The target is an ESAT-6-like protein, with this sequence: MAEKIKMQGEQLDSVASNLLNDAKTVQTVLDNLQSKYLQILNDNWEGNSKDKFVDDFQNNTMKLLQNCVNNLNNTGNSLKQIVEMFAETDSSYSSKTDIK

The starting design is a 65-residue minibinder: MSIEEMTEEQRDIYNTIRVFAKVFFGDDPEKIETILKKAENMSSSEMHEYLNEVIIEGAFKEAQQ

Predicted starting complex, target first:
Amino acid sequence: MAEKIKMQGEQLDSVASNLLNDAKTVQTVLDNLQSKYLQILNDNWEGNSKDKFVDDFQNNTMKLLQNCVNNLNNTGNSLKQIVEMFAETDSSYSSKTDIK
Amino acid sequence: MSIEEMTEEQRDIYNTIRVFAKVFFGDDPEKIETILKKAENMSSSEMHEYLNEVIIEGAFKEAQQ
């Protein structure tokens, strides 16, 4: 029981950490898109279709990336809370066994 | 299709794809050539989607350095 809970907790902690790291990567992409690459688009596009692309990019592409960041953080943090529950459950079993 | 055969809209998007290909992949001339050869065979709608892909790929490459 305790060894299986520990192994499941370690696997879950690894998944949670990967999700949070992925969220950081996507956030960096969003920050660079807003601070640098939209500027490059605006400075280098000389046609009538620029406003349509920029509007679509900001309202669709960047919004999807922001939703991705939010979902990765929420899921990663929720999994970290579950990992903490596994660690607390394991400790509780050990403590109760010692009392008896 | 050559650049001279493109509509004004295709040419505008194509030139923007060229700018971002050089910005992100200036260290990889073969990658740039592949991107541009692919783009010159696209409609305006396809180029629109492809520009999105080039920007996202490049931004992720930069974020992971």

All structures and binding outcomes here are computed predictions, and none has been measured in an experiment.

The first candidate carries N52→A, in the binder's third helix, and the predicted effect is strongly negative. In the starting design, N52 lies against target F57 and T61 and forms a hydrogen bond with T61. An alanine side chain cannot make that bond, and this candidate cannot be placed reliably on the target. The asparagine may help position this particular sequence, though there is no dependable structure to confirm that. The starting sequence remains the working design, the best so far and the one each new candidate is built on and compared with.

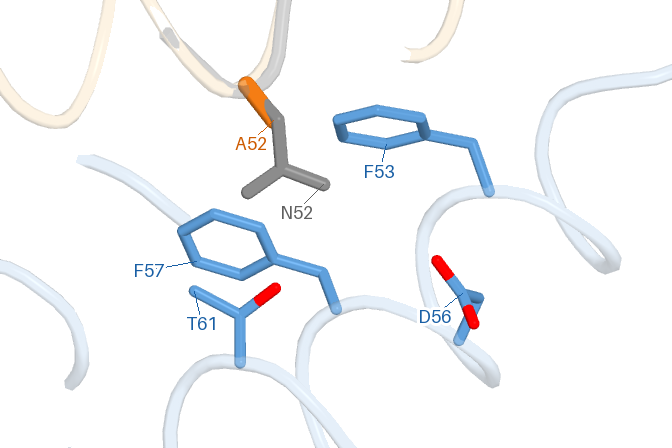
N52→A is laid onto the earlier design's pose near target F53, D56, F57 and T61, with the old side chain gray, the new one orange and target residues blue. Dashes in these pictures mark polar contacts in a single prediction; the description keeps to bonds found in a majority of the models.

The next candidate combines L51→A/N52→A, and its predicted effect is negative. Binder L51 touches both W45 and F53 of the target, whereas A51 reaches only F53. Binder A52 keeps target F57 but gives up T61, and binder I55 loses its contact with target L41. Shortening both side chains probably thins the packing along the third helix. The contacts do not explain why the pair does less harm than N52→A alone.

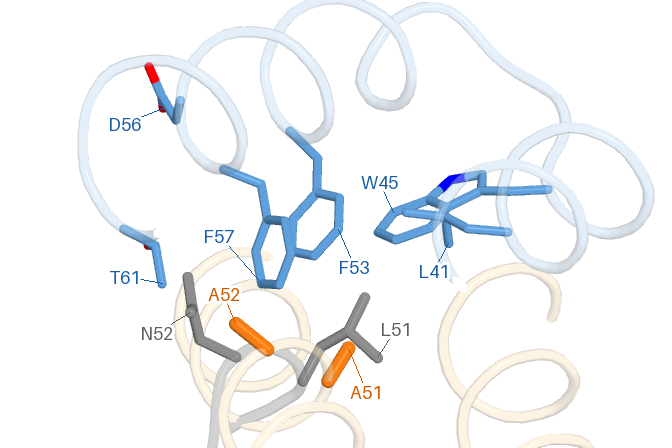
L51→A/N52→A is shown with target L41, W45, F53, D56, F57 and T61.

For A63→H, near the end of the third helix, the predicted effect is negative. The alanine rests on target T28, and the histidine keeps that contact while also reaching target T25. A bulkier, more polar side chain may suit this spot less well, and histidine favors a helix less than alanine does. Touching more of the target does not by itself improve a design.

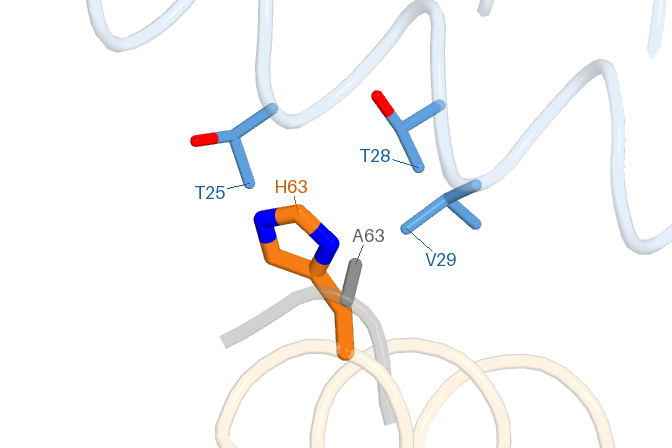
A63→H is shown beside target T25, T28 and V29.

Made by itself, L51→A has a negative predicted effect. Leucine spans the aromatic rings of target W45 and F53, while the alanine version has no well-defined modelled position on the target. A methyl group offers much less nonpolar surface, so lost packing is a plausible cause in this setting. The working design is still the starting sequence.

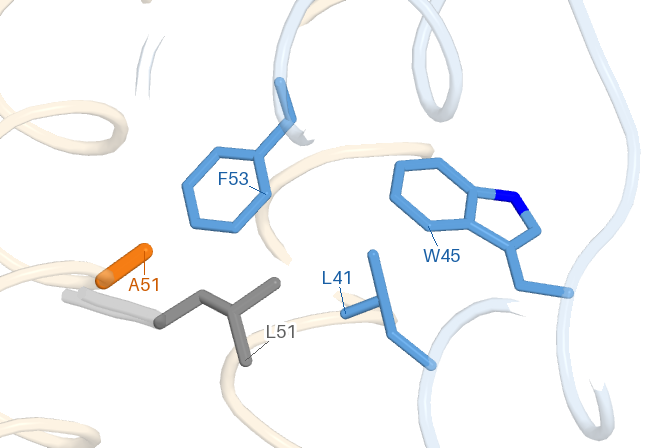
L51→A appears with target L41, W45 and F53.

In the binder's first helix, F20→W gives a strongly negative predicted effect. The phenylalanine sits against a largely hydrophobic patch formed by target Y37, I40 and L41. With tryptophan there, the prediction yields no trustworthy arrangement of the complex. Both side chains are aromatic, which suggests that the trouble lies in the size or shape of the indole ring.

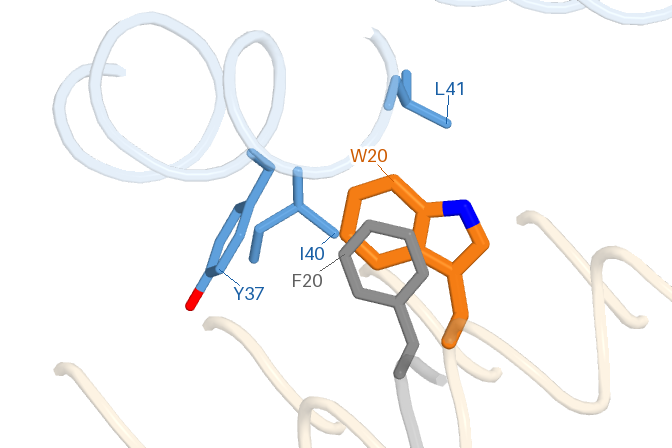
F20→W is drawn with target Y37, I40 and L41.

Also in the first helix comes T16→W/V23→R, for which the predicted effect is positive. Binder T16 contacts only target W45, but W16 spreads across I40, L41, N44 and W45. At binder position 23, valine grazes target I40, and arginine grazes both Y37 and I40. Elsewhere, binder I56 gains target L33, while binder D12, V19 and I55 lose their packing against target W45, N44 and L41, respectively.

The broad indole seems to take over surface that several smaller side chains had shared, and burying it against mostly nonpolar partners is a likely source of the gain. Because the changes arrive together, however, this comparison cannot credit either one. Both enter the working design.

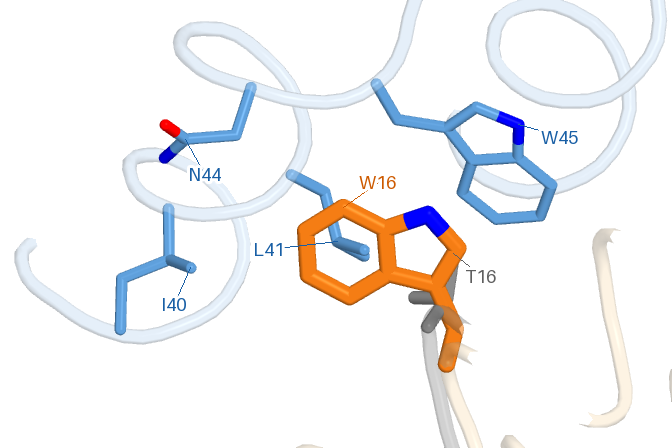
T16→W is shown among target I40, L41, N44 and W45.

With I55→L in the third helix, the predicted effect is positive. Both side chains lie against target F53 and F57. Around them, binder I56 loses target L33, binder A59 loses target Y37, and binder R23 comes close to the likewise positively charged K36 of the target. None of these shifts accounts for an improvement. Leucine branches farther from the backbone and favors a helix more than isoleucine, so it may meet the same rings with less strain. L55 is carried forward.

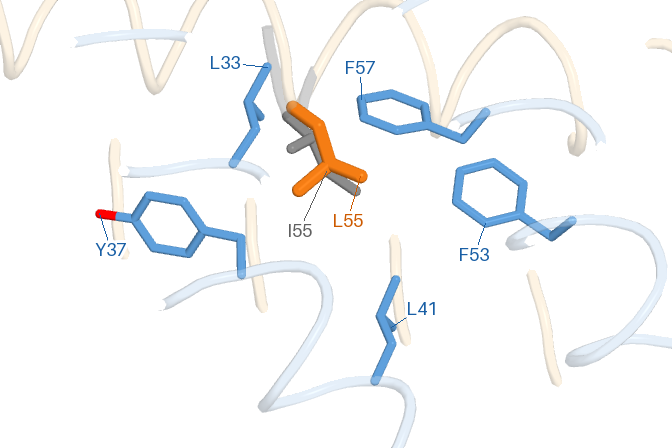
I55→L is shown with target L33, Y37, L41, F53 and F57.

The change F20→I has a negative predicted effect. In the working design, F20 leans on target Y37 and L41, whereas isoleucine only brushes L41. Binder W16 also loses target I40, and binder R23 loses target Y37. A new hydrogen bond from binder D12 to target W45 and a restored contact between binder A59 and target Y37 apparently fail to compensate. Together with the tryptophan result, this suggests that the patch suits a phenyl ring better than either a larger ring or a shorter, branched chain.

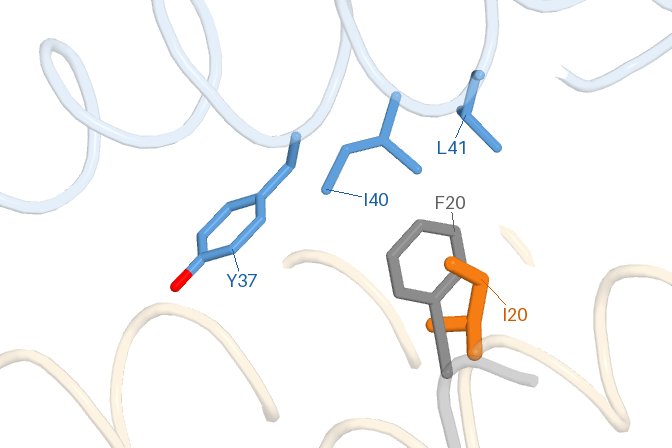
F20→I appears beside target Y37, I40 and L41.

Back in the third helix, the candidate with N52→F shows a negative predicted effect. Phenylalanine contacts target F53, D56 and F57, but gives up the asparagine's packing and hydrogen bond with T61. Although the new ring has aromatic neighbors, it may crowd the interface or shield the charged D56 from water. The change is not kept.

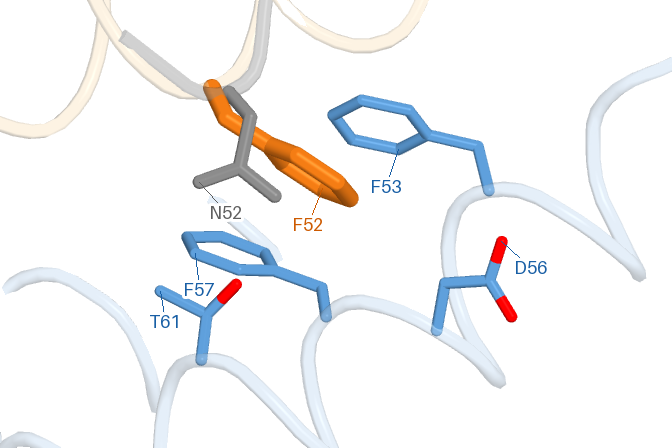
N52→F is drawn with target F53, D56, F57 and T61.

When N52→A is made on the current working design, the predicted effect is positive. Alanine also gives up target T61, and it tucks against target F53 and F57. A small, helix-favoring residue may let the binder settle on these rings without the bulk of phenylalanine.

The same change is strongly negative in the starting design, which lacks W16, R23 and L55. Perhaps those residues hold the binder well enough that the hydrogen bond becomes dispensable. The value of a change can depend on the sequence around it, even to the point of reversing. A52 joins the working design.

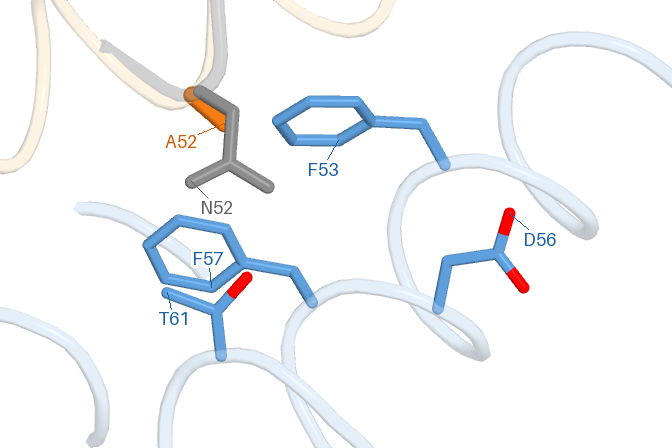
N52→A is shown against target F53, D56, F57 and T61.

At the neighboring position, the predicted effect of L51→Y is strongly negative. Leucine still bridges target W45 and F53, but the tyrosine candidate has no convincing modelled fit to the target. Its long, rigid ring and polar hydroxyl may be hard to accommodate between those residues. An aromatic site does not necessarily favor an aromatic partner.

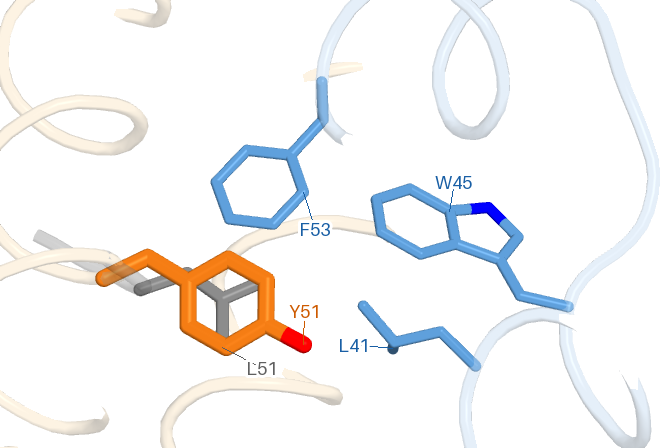
L51→Y is shown near target L41, W45 and F53.

The change F20→I returns, now alongside A52, and the predicted effect is negative. As before, the ring's packing against target Y37 and L41 shrinks to a glancing touch on L41, and binder W16 and R23 lose target I40 and Y37, respectively. Binder D12 gains a hydrogen bond to target W45, and binder L55 and A59 reach target L33 and Y37, but these additions seem insufficient. The preference for phenylalanine holds in both backgrounds.

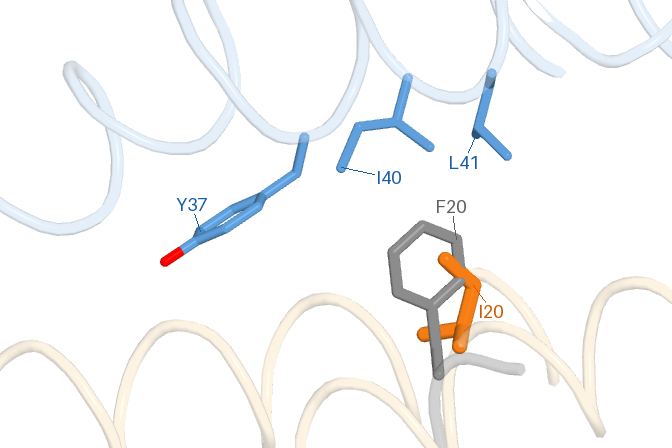
F20→I is drawn next to target Y37, I40 and L41.

For W16→A in the first helix, the predicted effect is strongly negative. Tryptophan's contacts with target I40, L41, N44 and W45 disappear, and alanine meets target F53 instead, which suggests that the binder shifts. Binder R23 also comes away from target Y37. Since only position 16 changes, this candidate shows that the tryptophan matters in its own right, although it leaves the arginine's contribution unresolved.

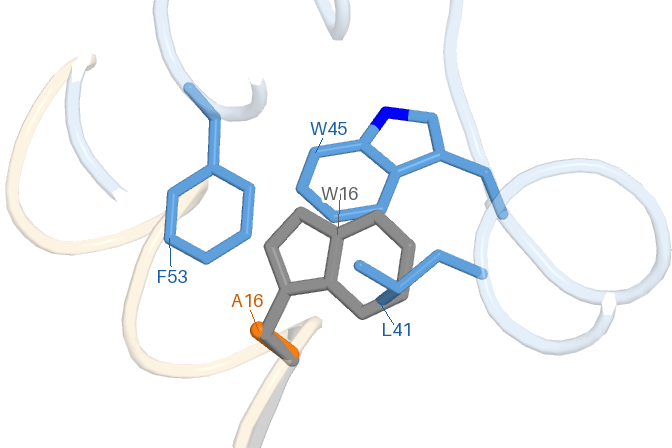
W16→A is shown with target L41, W45 and F53, with the old binder laid onto the new pose.

At the same position, W16→G produces a strongly negative predicted effect. Glycine scarcely reaches target W45, binder I13 loses its own contact with that residue, and binder R23 loses target Y37. Binder D12 now hydrogen-bonds to target W45, partly through the backbone, and touches target G47. These contacts appear to be a poor substitute for a buried indole, and glycine may also loosen the helix. The working design keeps W16.

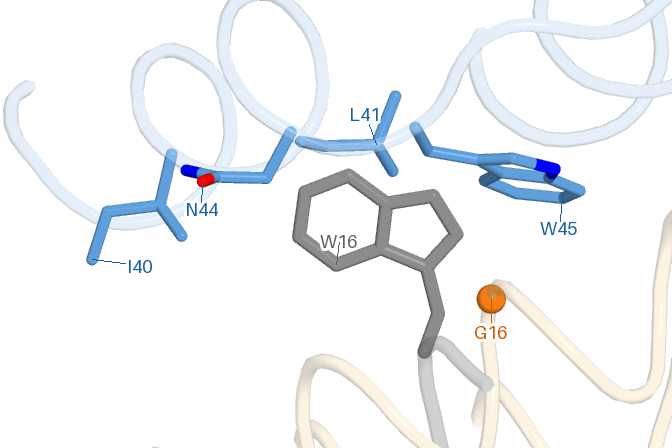
W16→G appears with target I40, L41, N44 and W45.

The third-helix pair H48→Y/L51→A has a roughly neutral predicted effect. Tyrosine does what histidine does, resting on target F53 and forming a hydrogen bond with target D56. Binder A51 retains target F53 but loses W45. Binder W16 trades target I40 and N44 for S49, K50 and F53, and binder I13 loses target W45.

The rearranged tryptophan may make up for the missing leucine, whose removal is harmful in the starting design. Both the background and position 48 differ here, so the source of this tolerance is uncertain. Neither change is carried forward.

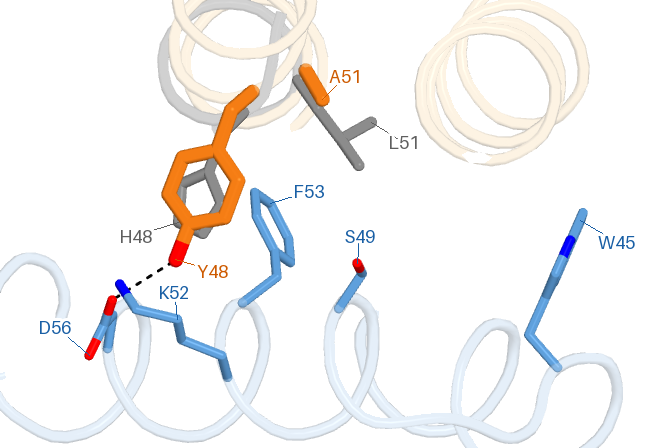
H48→Y/L51→A is shown with target W45, S49, K52, F53 and D56.

With M1→N/I56→V, the predicted effect is about neutral. Binder position 1 lies in the loop at the start of the chain and makes no lasting contact with the target as either residue. In the third helix, I56 touches target F57 and T61, while the shorter valine keeps only F57. That contact with T61 seems to matter little, although the valine is not tested alone. The working design stays as it is.

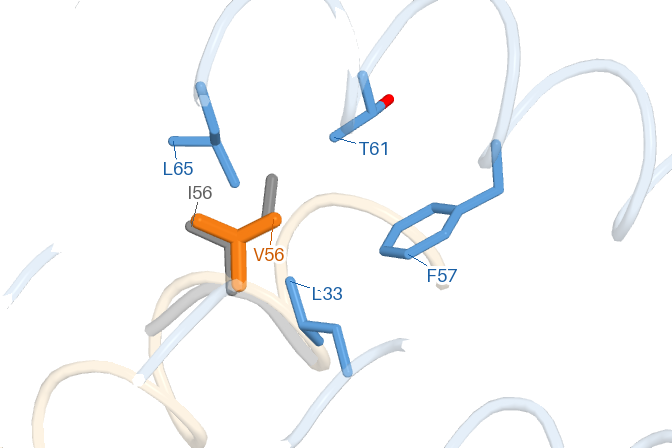
I56→V is drawn with target L33, F57, T61 and L65.

The best design overall carries T16→W/V23→R/N52→A/I55→L. Relative to the start, the combined predicted effect is strongly positive, and the interface is modelled with confidence.

Its sequence is: MSIEEMTEEQRDIYNWIRVFAKRFFGDDPEKIETILKKAENMSSSEMHEYLAEVLIEGAFKEAQQ

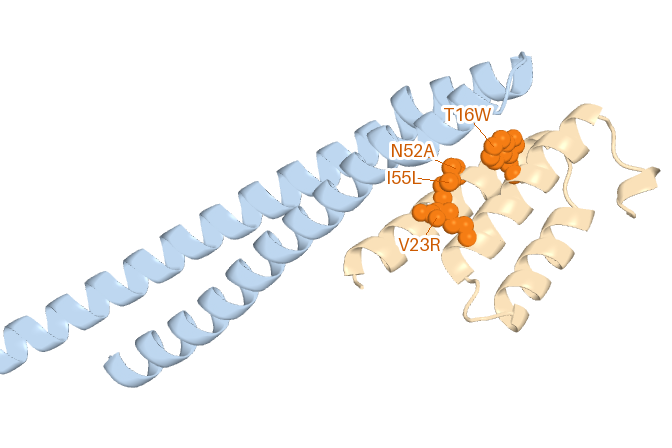
The whole final complex is shown with the target pale blue, the binder pale orange and the side chains that differ from the start as orange spheres.

Against this target, the predictions favor a mostly hydrophobic face built from the binder's first and third helices, with each side chain sized to its site. On the first helix, they favor tryptophan at 16, covering target I40, L41, N44 and W45, and phenylalanine at 20, against target Y37 and L41. On the third, they favor leucine at 51 against target W45 and F53, and leucine at 55 against target F53 and F57. Alanine at 52 suits those same two rings once W16, R23 and L55 are present, whereas the starting design prefers asparagine.

Around this core, binder H48 hydrogen-bonds to target D56, a role tyrosine can also fill. Binder E9 hydrogen-bonds to target S49, binder E62 pairs with target K36 and Y37, and binder F60 covers target T25, V26 and V29, though no candidate tests these three positions. The predictions disfavor a tiny residue at 16, tryptophan or isoleucine at 20, and added bulk in the form of tyrosine at 51, phenylalanine at 52 or histidine at 63.